Researcher: The target is the beta-lactams repressor, with this sequence: MKISKLPEAELKVMRYICEANKVLTSRELVAAMEEKYEWNESTTFTVLKRLERREFLSTEKIGKLTHYNILVKEKKYLRFETKEFLKNIHKNSISSLMSALHGEDDEVDEDKLSELEEYFKNLK

The starting binder is: DDEDELSKEEVREFTYQLADEIMELKKSGDSPRLVDILIDILEMVIEIFGGDVEEEYKELLKWVKSQ

The predicted pose of the binder on its target:
């Protein structure tokens, strides 16, 4: 089983499932995604199917409802994301990072700074 | 291979270089948002790669934040 970076929609669903930290049904997930993100049912099922194909979730039908089991826990995914981020920094050194964050003549690149702030917000 | 190439030496070098950059920025008073982000990176490095010496790096982090 190999962890890969998740697109934004799949990450939203995985974070919800991991925060709940229990087995959730398809009905529960459809209701939650509609409430939080105003997703329709077909959008939610599409994202869940992608997560199952990536082996982040497994499914089990009990009665008429699909139950979703967590295969990749939130801490494991966060460690993967963090490791990938640090590999990129390590290849480019701290000097390169500082240069990318500074524009011409020591001015901080506000757009890049905002990008990093958002990145860390999503990790926390 | 590349997934496991970060040696203890590389983690230590990166950790102390990052701490030095944070302290230089604090001393100059420049870019407090950048300082906050670099501290976030330092915390992440310590949590993920600290291993046997995690306590040493946590003490470094506390010192950096207190200055």
């Amino acid at each position: 089983m190999k962890i890969s970076k998740l697109p934004e929609a799949e990450l939203k669903v995985m974070r919800y499932i991991c925060e709940a930290n229990k087995v959730l049904t398809s009905r529960e997930l459809v209701a939650a995604m509609e409430e939080k993100y105003e997703w329709n049912e077909s959008t939610t099922f599409t994202v869940l199917k992608r997560l199952e194909r990536r082996e982040f979730l497994s499914t089990e039908k009990i009665g008429k409802l699909t139950h979703y089991n967590i295969l990749v826990k939130e801490k494991k995914y966060l460690r993967f994301e963090t490791k990938e981020f640090l590999k990129n920094i390590h290849k480019n050194s701290i000097s390169s990072l500082m240069s990318a964050l500074h524009g011409e003549d020591d001015e901080v690149d506000e757009d890049k700074l905002s990008e990093l702030e958002e990145y860390f917000k999503n990790l926390k | 291979d590349d997934e496991d190439e970060l040696s203890k030496e590389e983690v230590r070098e990166f950790t102390y270089q990052l701490a030095d950059e944070i302290m230089e920025l604090k001393k100059s008073g420049d870019s407090p948002r950048l300082v906050d982000i670099l501290i976030d990176i330092l915390e992440m490095v310590i949590e993920i790669f600290g291993g046997d010496v995690e306590e040493e790096y946590k003490e470094l982090l506390k010192w950096v934040k207190s200055q």

Modeller: Every structure and binding outcome here is a computational prediction, not a measurement.

Researcher: Would R33→E/M44→V in the binder count as affinity-maturing?

Modeller: No, it erodes predicted affinity. These substitutions reverse a charge and shorten a hydrophobic side chain in helix 2. Neither this design nor the start docks reliably, so contacts cannot explain the decline.

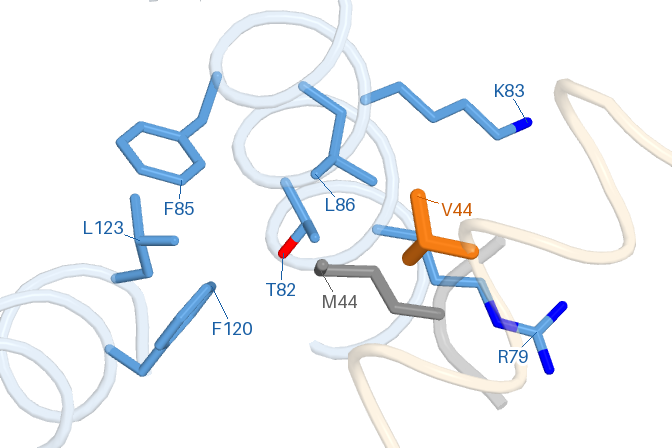
M44→V near target T82, F85 and L86, with the old side chain gray, the new one orange and target residues blue. Dashes in these pictures mark polar contacts in a single prediction; the discussion ignores those that don't recur across predictions.

Researcher: Would dropping E21→V/F49→V mean missing a better binder?

Modeller: No, drop it; predicted binding declines. Helix 1 loses an acid and helix 2 an aromatic ring, again with no trustworthy placement to interpret.

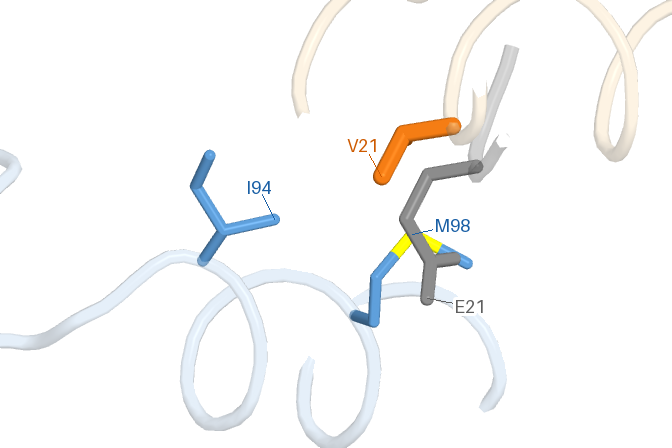
E21→V beside target I94 and M98.

Researcher: Does D4→N/I37→V weaken or strengthen the grip on the target?

Modeller: It strengthens the modelled grip and becomes the running best. The binder now has a defined placement: V37 in helix 2 rests against target L113, L116 and E117, while loop residue N4 grazes target K87. The smaller valine may fit that largely hydrophobic patch better, though neither substitution is tested alone.

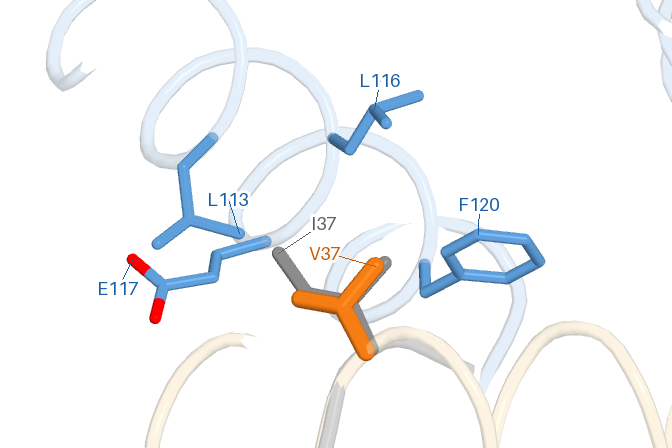
I37→V with target L113, L116, E117 and F120.

Researcher: Does adding D1→N/V45→A mature affinity?

Modeller: Yes, predicted affinity improves, and both carry forward. Binder position 1 has no lasting contact either way, and A45 in helix 2 meets target L86 as valine did. Binder L6 and E10 gain target H90, and binder L25 gains target M98, while binder I41 loses target L97. Alanine may let the helices settle differently.

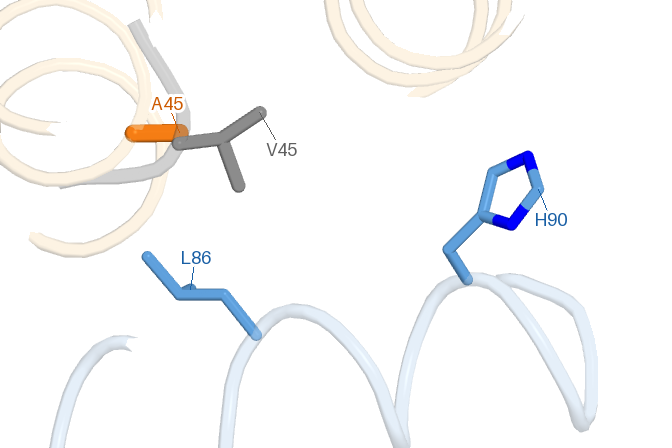
V45→A with target L86 and H90.

Researcher: If I discard L6→F/E21→D, do I lose a better binder?

Modeller: No, computed binding falls sharply, leaving no reliable placement. In the running best, loop residue L6 lies against target K87 and H90, and E21 in helix 1 against target I94 and M98. Phenylalanine may crowd its site, or aspartate may be too short to provide glutamate's nonpolar contact.

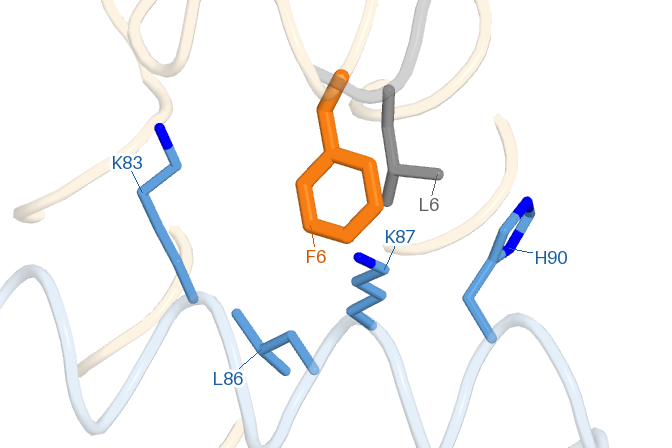
L6→F near target K87 and H90.

Researcher: Does D2→A/E10→Q/L25→N/L38→F loosen or tighten the grip?

Modeller: It greatly loosens the predicted grip, and docking becomes uncertain. Beforehand, binder D2 has no stable partner, E10 meets target H90, and binder L25 and L38 both cover target M98. Polar asparagine beside that methionine is a plausible cost, but the substitutions cannot be separated.

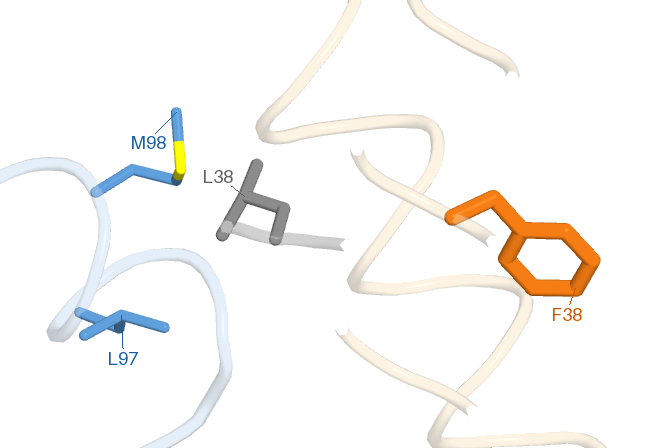
L38→F, overlaid on the earlier pose, with target L97 and M98.

Researcher: Is N1→W/F49→I an affinity-maturing change?

Modeller: No, expected affinity erodes, and no clear binding mode remains. The binder's terminal N1 has no regular contact, whereas F49 in helix 2 leans on target K83 and L86. Isoleucine may not replace the ring's broad surface.

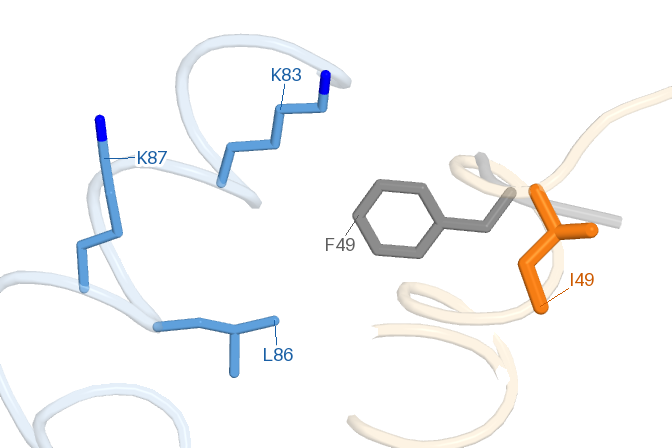
F49→I with target K83, L86 and K87.

Researcher: Would leaving out N4→H/Q17→F/F49→W cost me a better binder?

Modeller: No, predicted binding is far weaker, with the placement unresolved. Binder N4 and helix 1 residue Q17 only brush target K87 and I94, respectively, in the running best. Rings there, or a larger one against target K83 and L86, may be hard to accommodate.

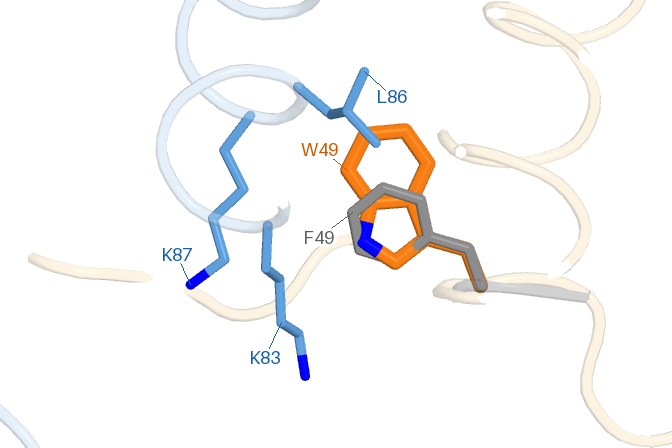
F49→W, overlaid on the earlier pose, with target K83, L86 and K87.

Researcher: What does L38→F/D40→E/I48→E do to the grip?

Modeller: It greatly strengthens the modelled grip, and these helix 2 substitutions join the running best. F38 extends leucine's contact with target M98 to L97 and L101. Binder E40 keeps aspartate's contact with target F120 and salt bridge to K124. Binder E48 retains target T82 and K83, adds L86 and forms a salt bridge with R79, which binder E47 gives up.

Elsewhere, binder D30 gains a hydrogen bond to target H102 and binder M44 reaches target L86, while some packing on target L113 and E117 goes. Broader hydrophobic coverage and a better-placed charge may both help. L38→F also appears in an earlier losing design, so its companions matter.

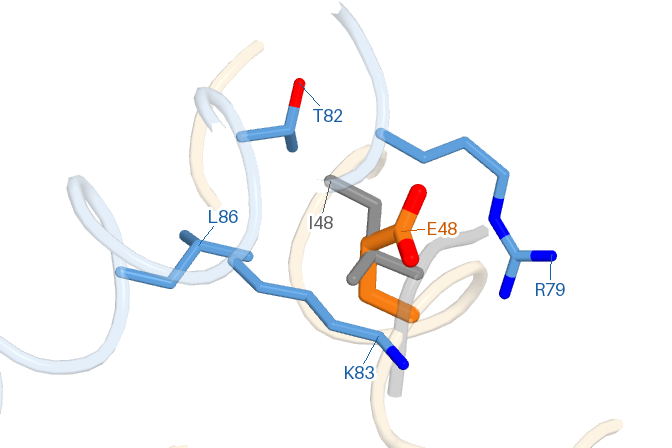
I48→E with target R79, T82, K83 and L86.

Researcher: Would R33→V/E40→Y mature affinity?

Modeller: No, predicted affinity drops steeply, and docking is unreliable. Binder R33 in helix 2 lies along target L113, hydrogen-bonds to S114 and pairs with E117. Valine cannot supply those polar interactions, and tyrosine cannot keep the salt bridge to target K124. Either loss could matter.

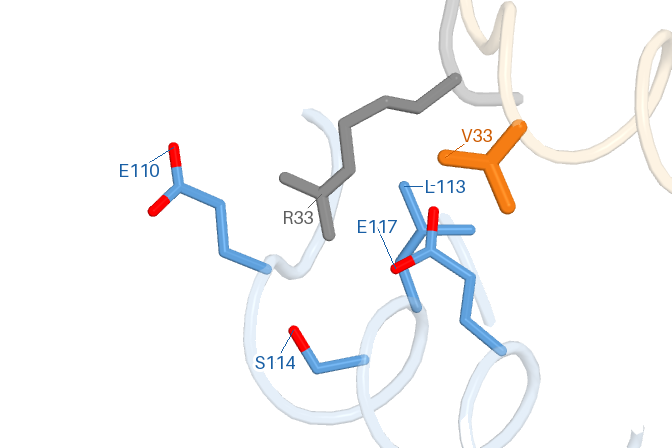
R33→V, overlaid on the earlier pose, with target E110, L113, S114 and E117.

Researcher: Do I miss a better binder by skipping E21→W/M44→N?

Modeller: No, computed binding declines heavily, with no convincing placement. Binder M44 sits among target T82, F85, L86 and F120, a largely nonpolar site likely to disfavor asparagine. Tryptophan may also crowd target I94 and M98.

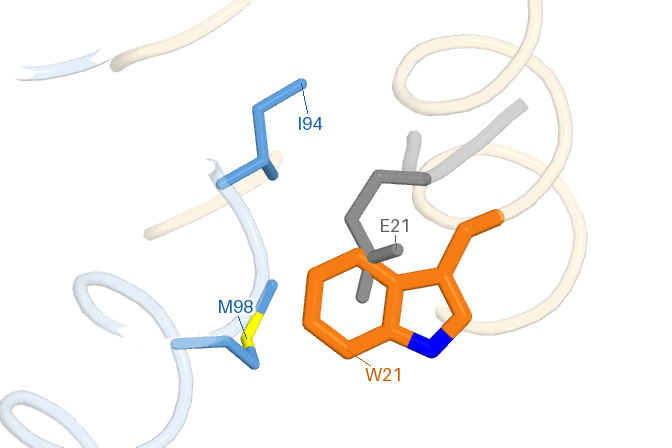
E21→W, overlaid on the earlier pose, with target I94 and M98.

Researcher: Is the grip weaker or stronger with L6→T/D30→L/A45→F/E48→N?

Modeller: Much weaker in the prediction, and the binder's position is uncertain. The substitutions shorten the side chain on target H90, remove the acids paired with target H102 and R79, and put bulk against target L86. No single cause stands out.

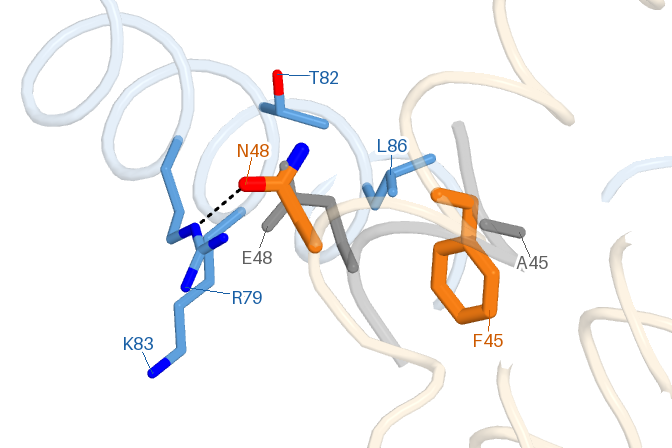
E48→N/A45→F with target R79, T82, K83 and L86.

Researcher: Does D30→K/F49→L qualify as affinity maturation?

Modeller: No, modelled affinity erodes badly, although the binder still docks. Loop residue K30 trades the hydrogen bond to target H102 for a glancing contact with D106. Binder L49 keeps target L86 but loses K83, and binder F38 loses target L101. The thinner packing may contribute.

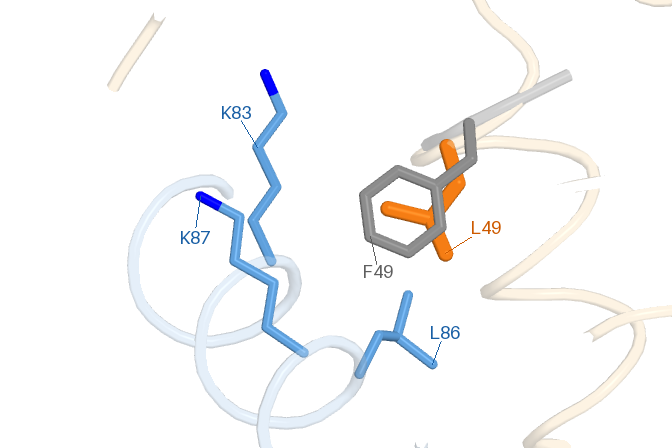
F49→L with target K83, L86 and K87.

Researcher: Would dropping T15→V/E24→K/D30→S/L60→Y mean missing a better binder?

Modeller: Yes, keep it; it is predicted to bind better and becomes the running best. Binder positions 15 and 24 in helix 1 and 60 in helix 3 have no persistent target contact before or after, and S30 gives up the hydrogen bond to target H102. The contacts do not explain this gain.

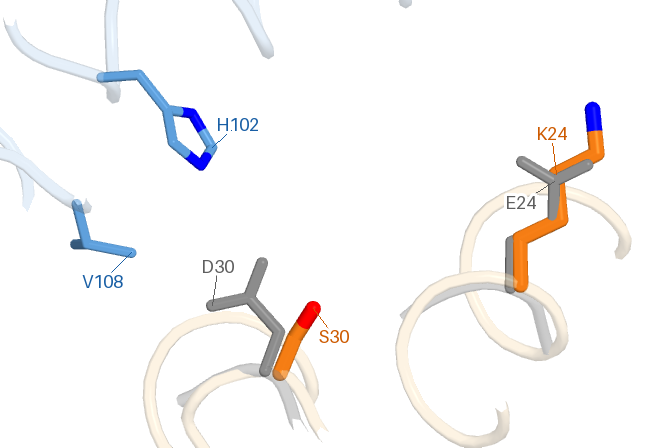
D30→S/E24→K with target H102 and V108.

Researcher: Does N4→Q/R33→Y strengthen or weaken the grip?

Modeller: It weakens the predicted grip severely, leaving no dependable pose. Binder N4 merely skims target K87, but binder R33 now bridges to target E110 as well as E117. Losing that positive charge seems the likelier cause.

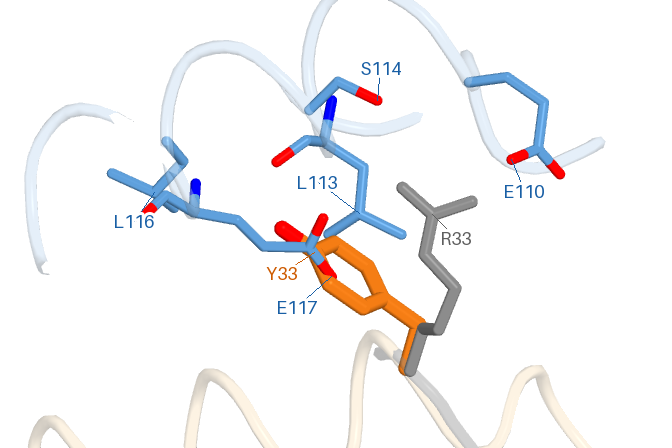
R33→Y, overlaid on the earlier pose, with target E110, L113 and E117.

Researcher: Would L18→V/R33→E be considered affinity-maturing?

Modeller: No, expected affinity is far lower, and the placement is unclear. Glutamate probably repels target E110 and E117 where arginine attracts them. Shortening binder L18 in helix 1 may also cost its contact with target I94.

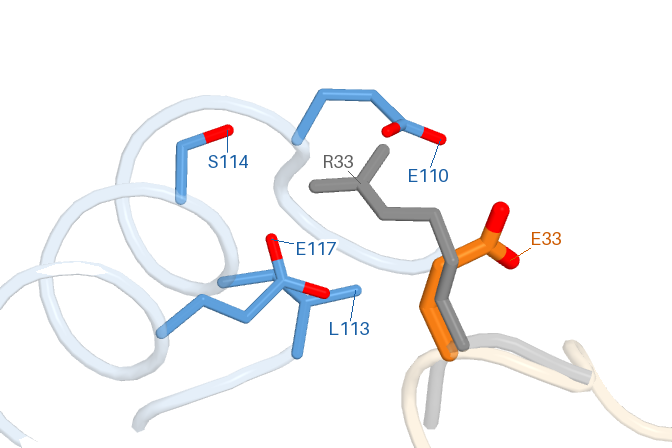
R33→E, overlaid on the earlier pose, with target E110, S114 and E117.

Researcher: If I set aside E10→P/F14→L, am I passing over a better binder?

Modeller: No, predicted binding falls a long way. In helix 1, F14 covers target I89, H90 and I94, whereas leucine scarcely reaches I89. Binder P10 sits more firmly on target H90 than glutamate does, and binder M44 gains target L123. Lost aromatic coverage, or proline straining the helix, may outweigh those gains.

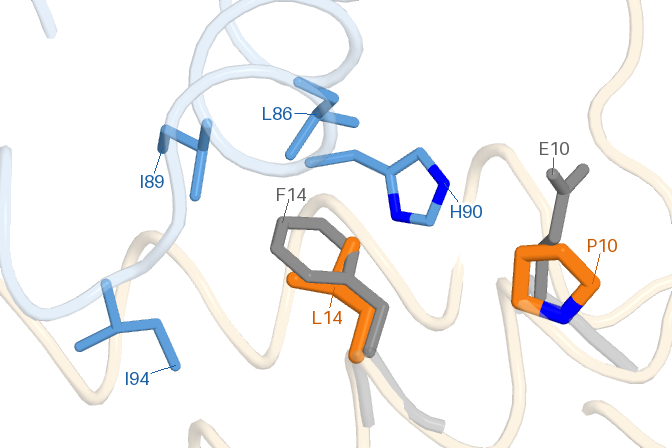
F14→L/E10→P with target I89, H90 and I94.

Researcher: How does the grip respond to E10→S/R33→N/V37→L/E48→W?

Modeller: The computed grip is much weaker, with no settled docking. Binder E10 has little contact with target H90 to lose, but the salt bridges to target E110, E117 and R79 cannot survive these substitutions. Leucine may also overfill valine's site against target L113, L116 and F120. Their separate effects are unknown.

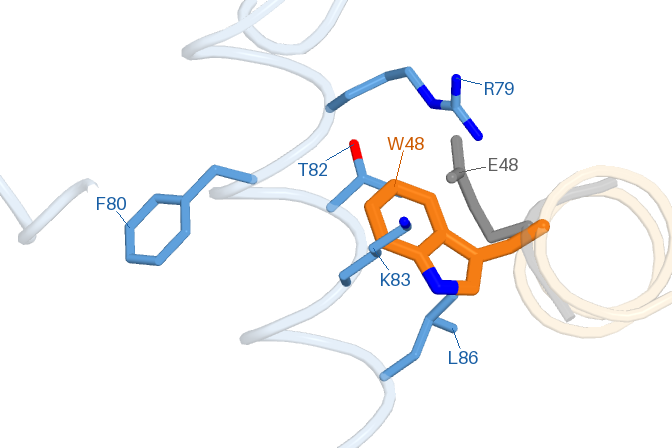
E48→W, overlaid on the earlier pose, with target R79, T82, K83 and L86.

Researcher: Which design is best overall?

Modeller: The one carrying D1→N/D4→N/T15→V/E24→K/D30→S/I37→V/L38→F/D40→E/V45→A/I48→E/L60→Y. It has a confidently modelled interface and is predicted to bind far better than the start.

Its sequence is: NDENELSKEEVREFVYQLADEIMKLKKSGSSPRLVDVFIEILEMAIEEFGGDVEEEYKEYLKWVKSQ

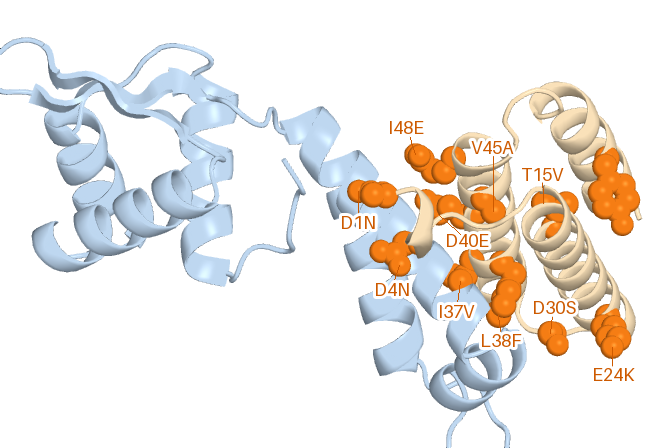
The whole final complex, with the target pale blue, the binder pale orange and side chains that differ from the start as orange spheres.

Researcher: What does this target want from a binder?

Modeller: The predictions favor a hydrophobic face on two helices, flanked by complementary charges. On binder helix 2, aromatic F38 covers target L97, M98 and L101, while nonpolar I41 and M44 meet target F85 and F120. Compact side chains appear to suit binder positions 37 and 45, and phenylalanine suits 49, against target K83 and L86. On binder helix 1, F14, L18, L25 and the long side chain of E21 cover the patch formed by target I89, H90, I94 and M98.

At the edges, they favor binder R33 facing target E110 and E117, and binder E48 facing target R79. They argue against removing those charges, placing polar side chains at binder 25 or 44, shrinking F14, replacing E21 or F49, or enlarging 37 and 45. Every design changes several residues together, so each of these preferences remains an inference.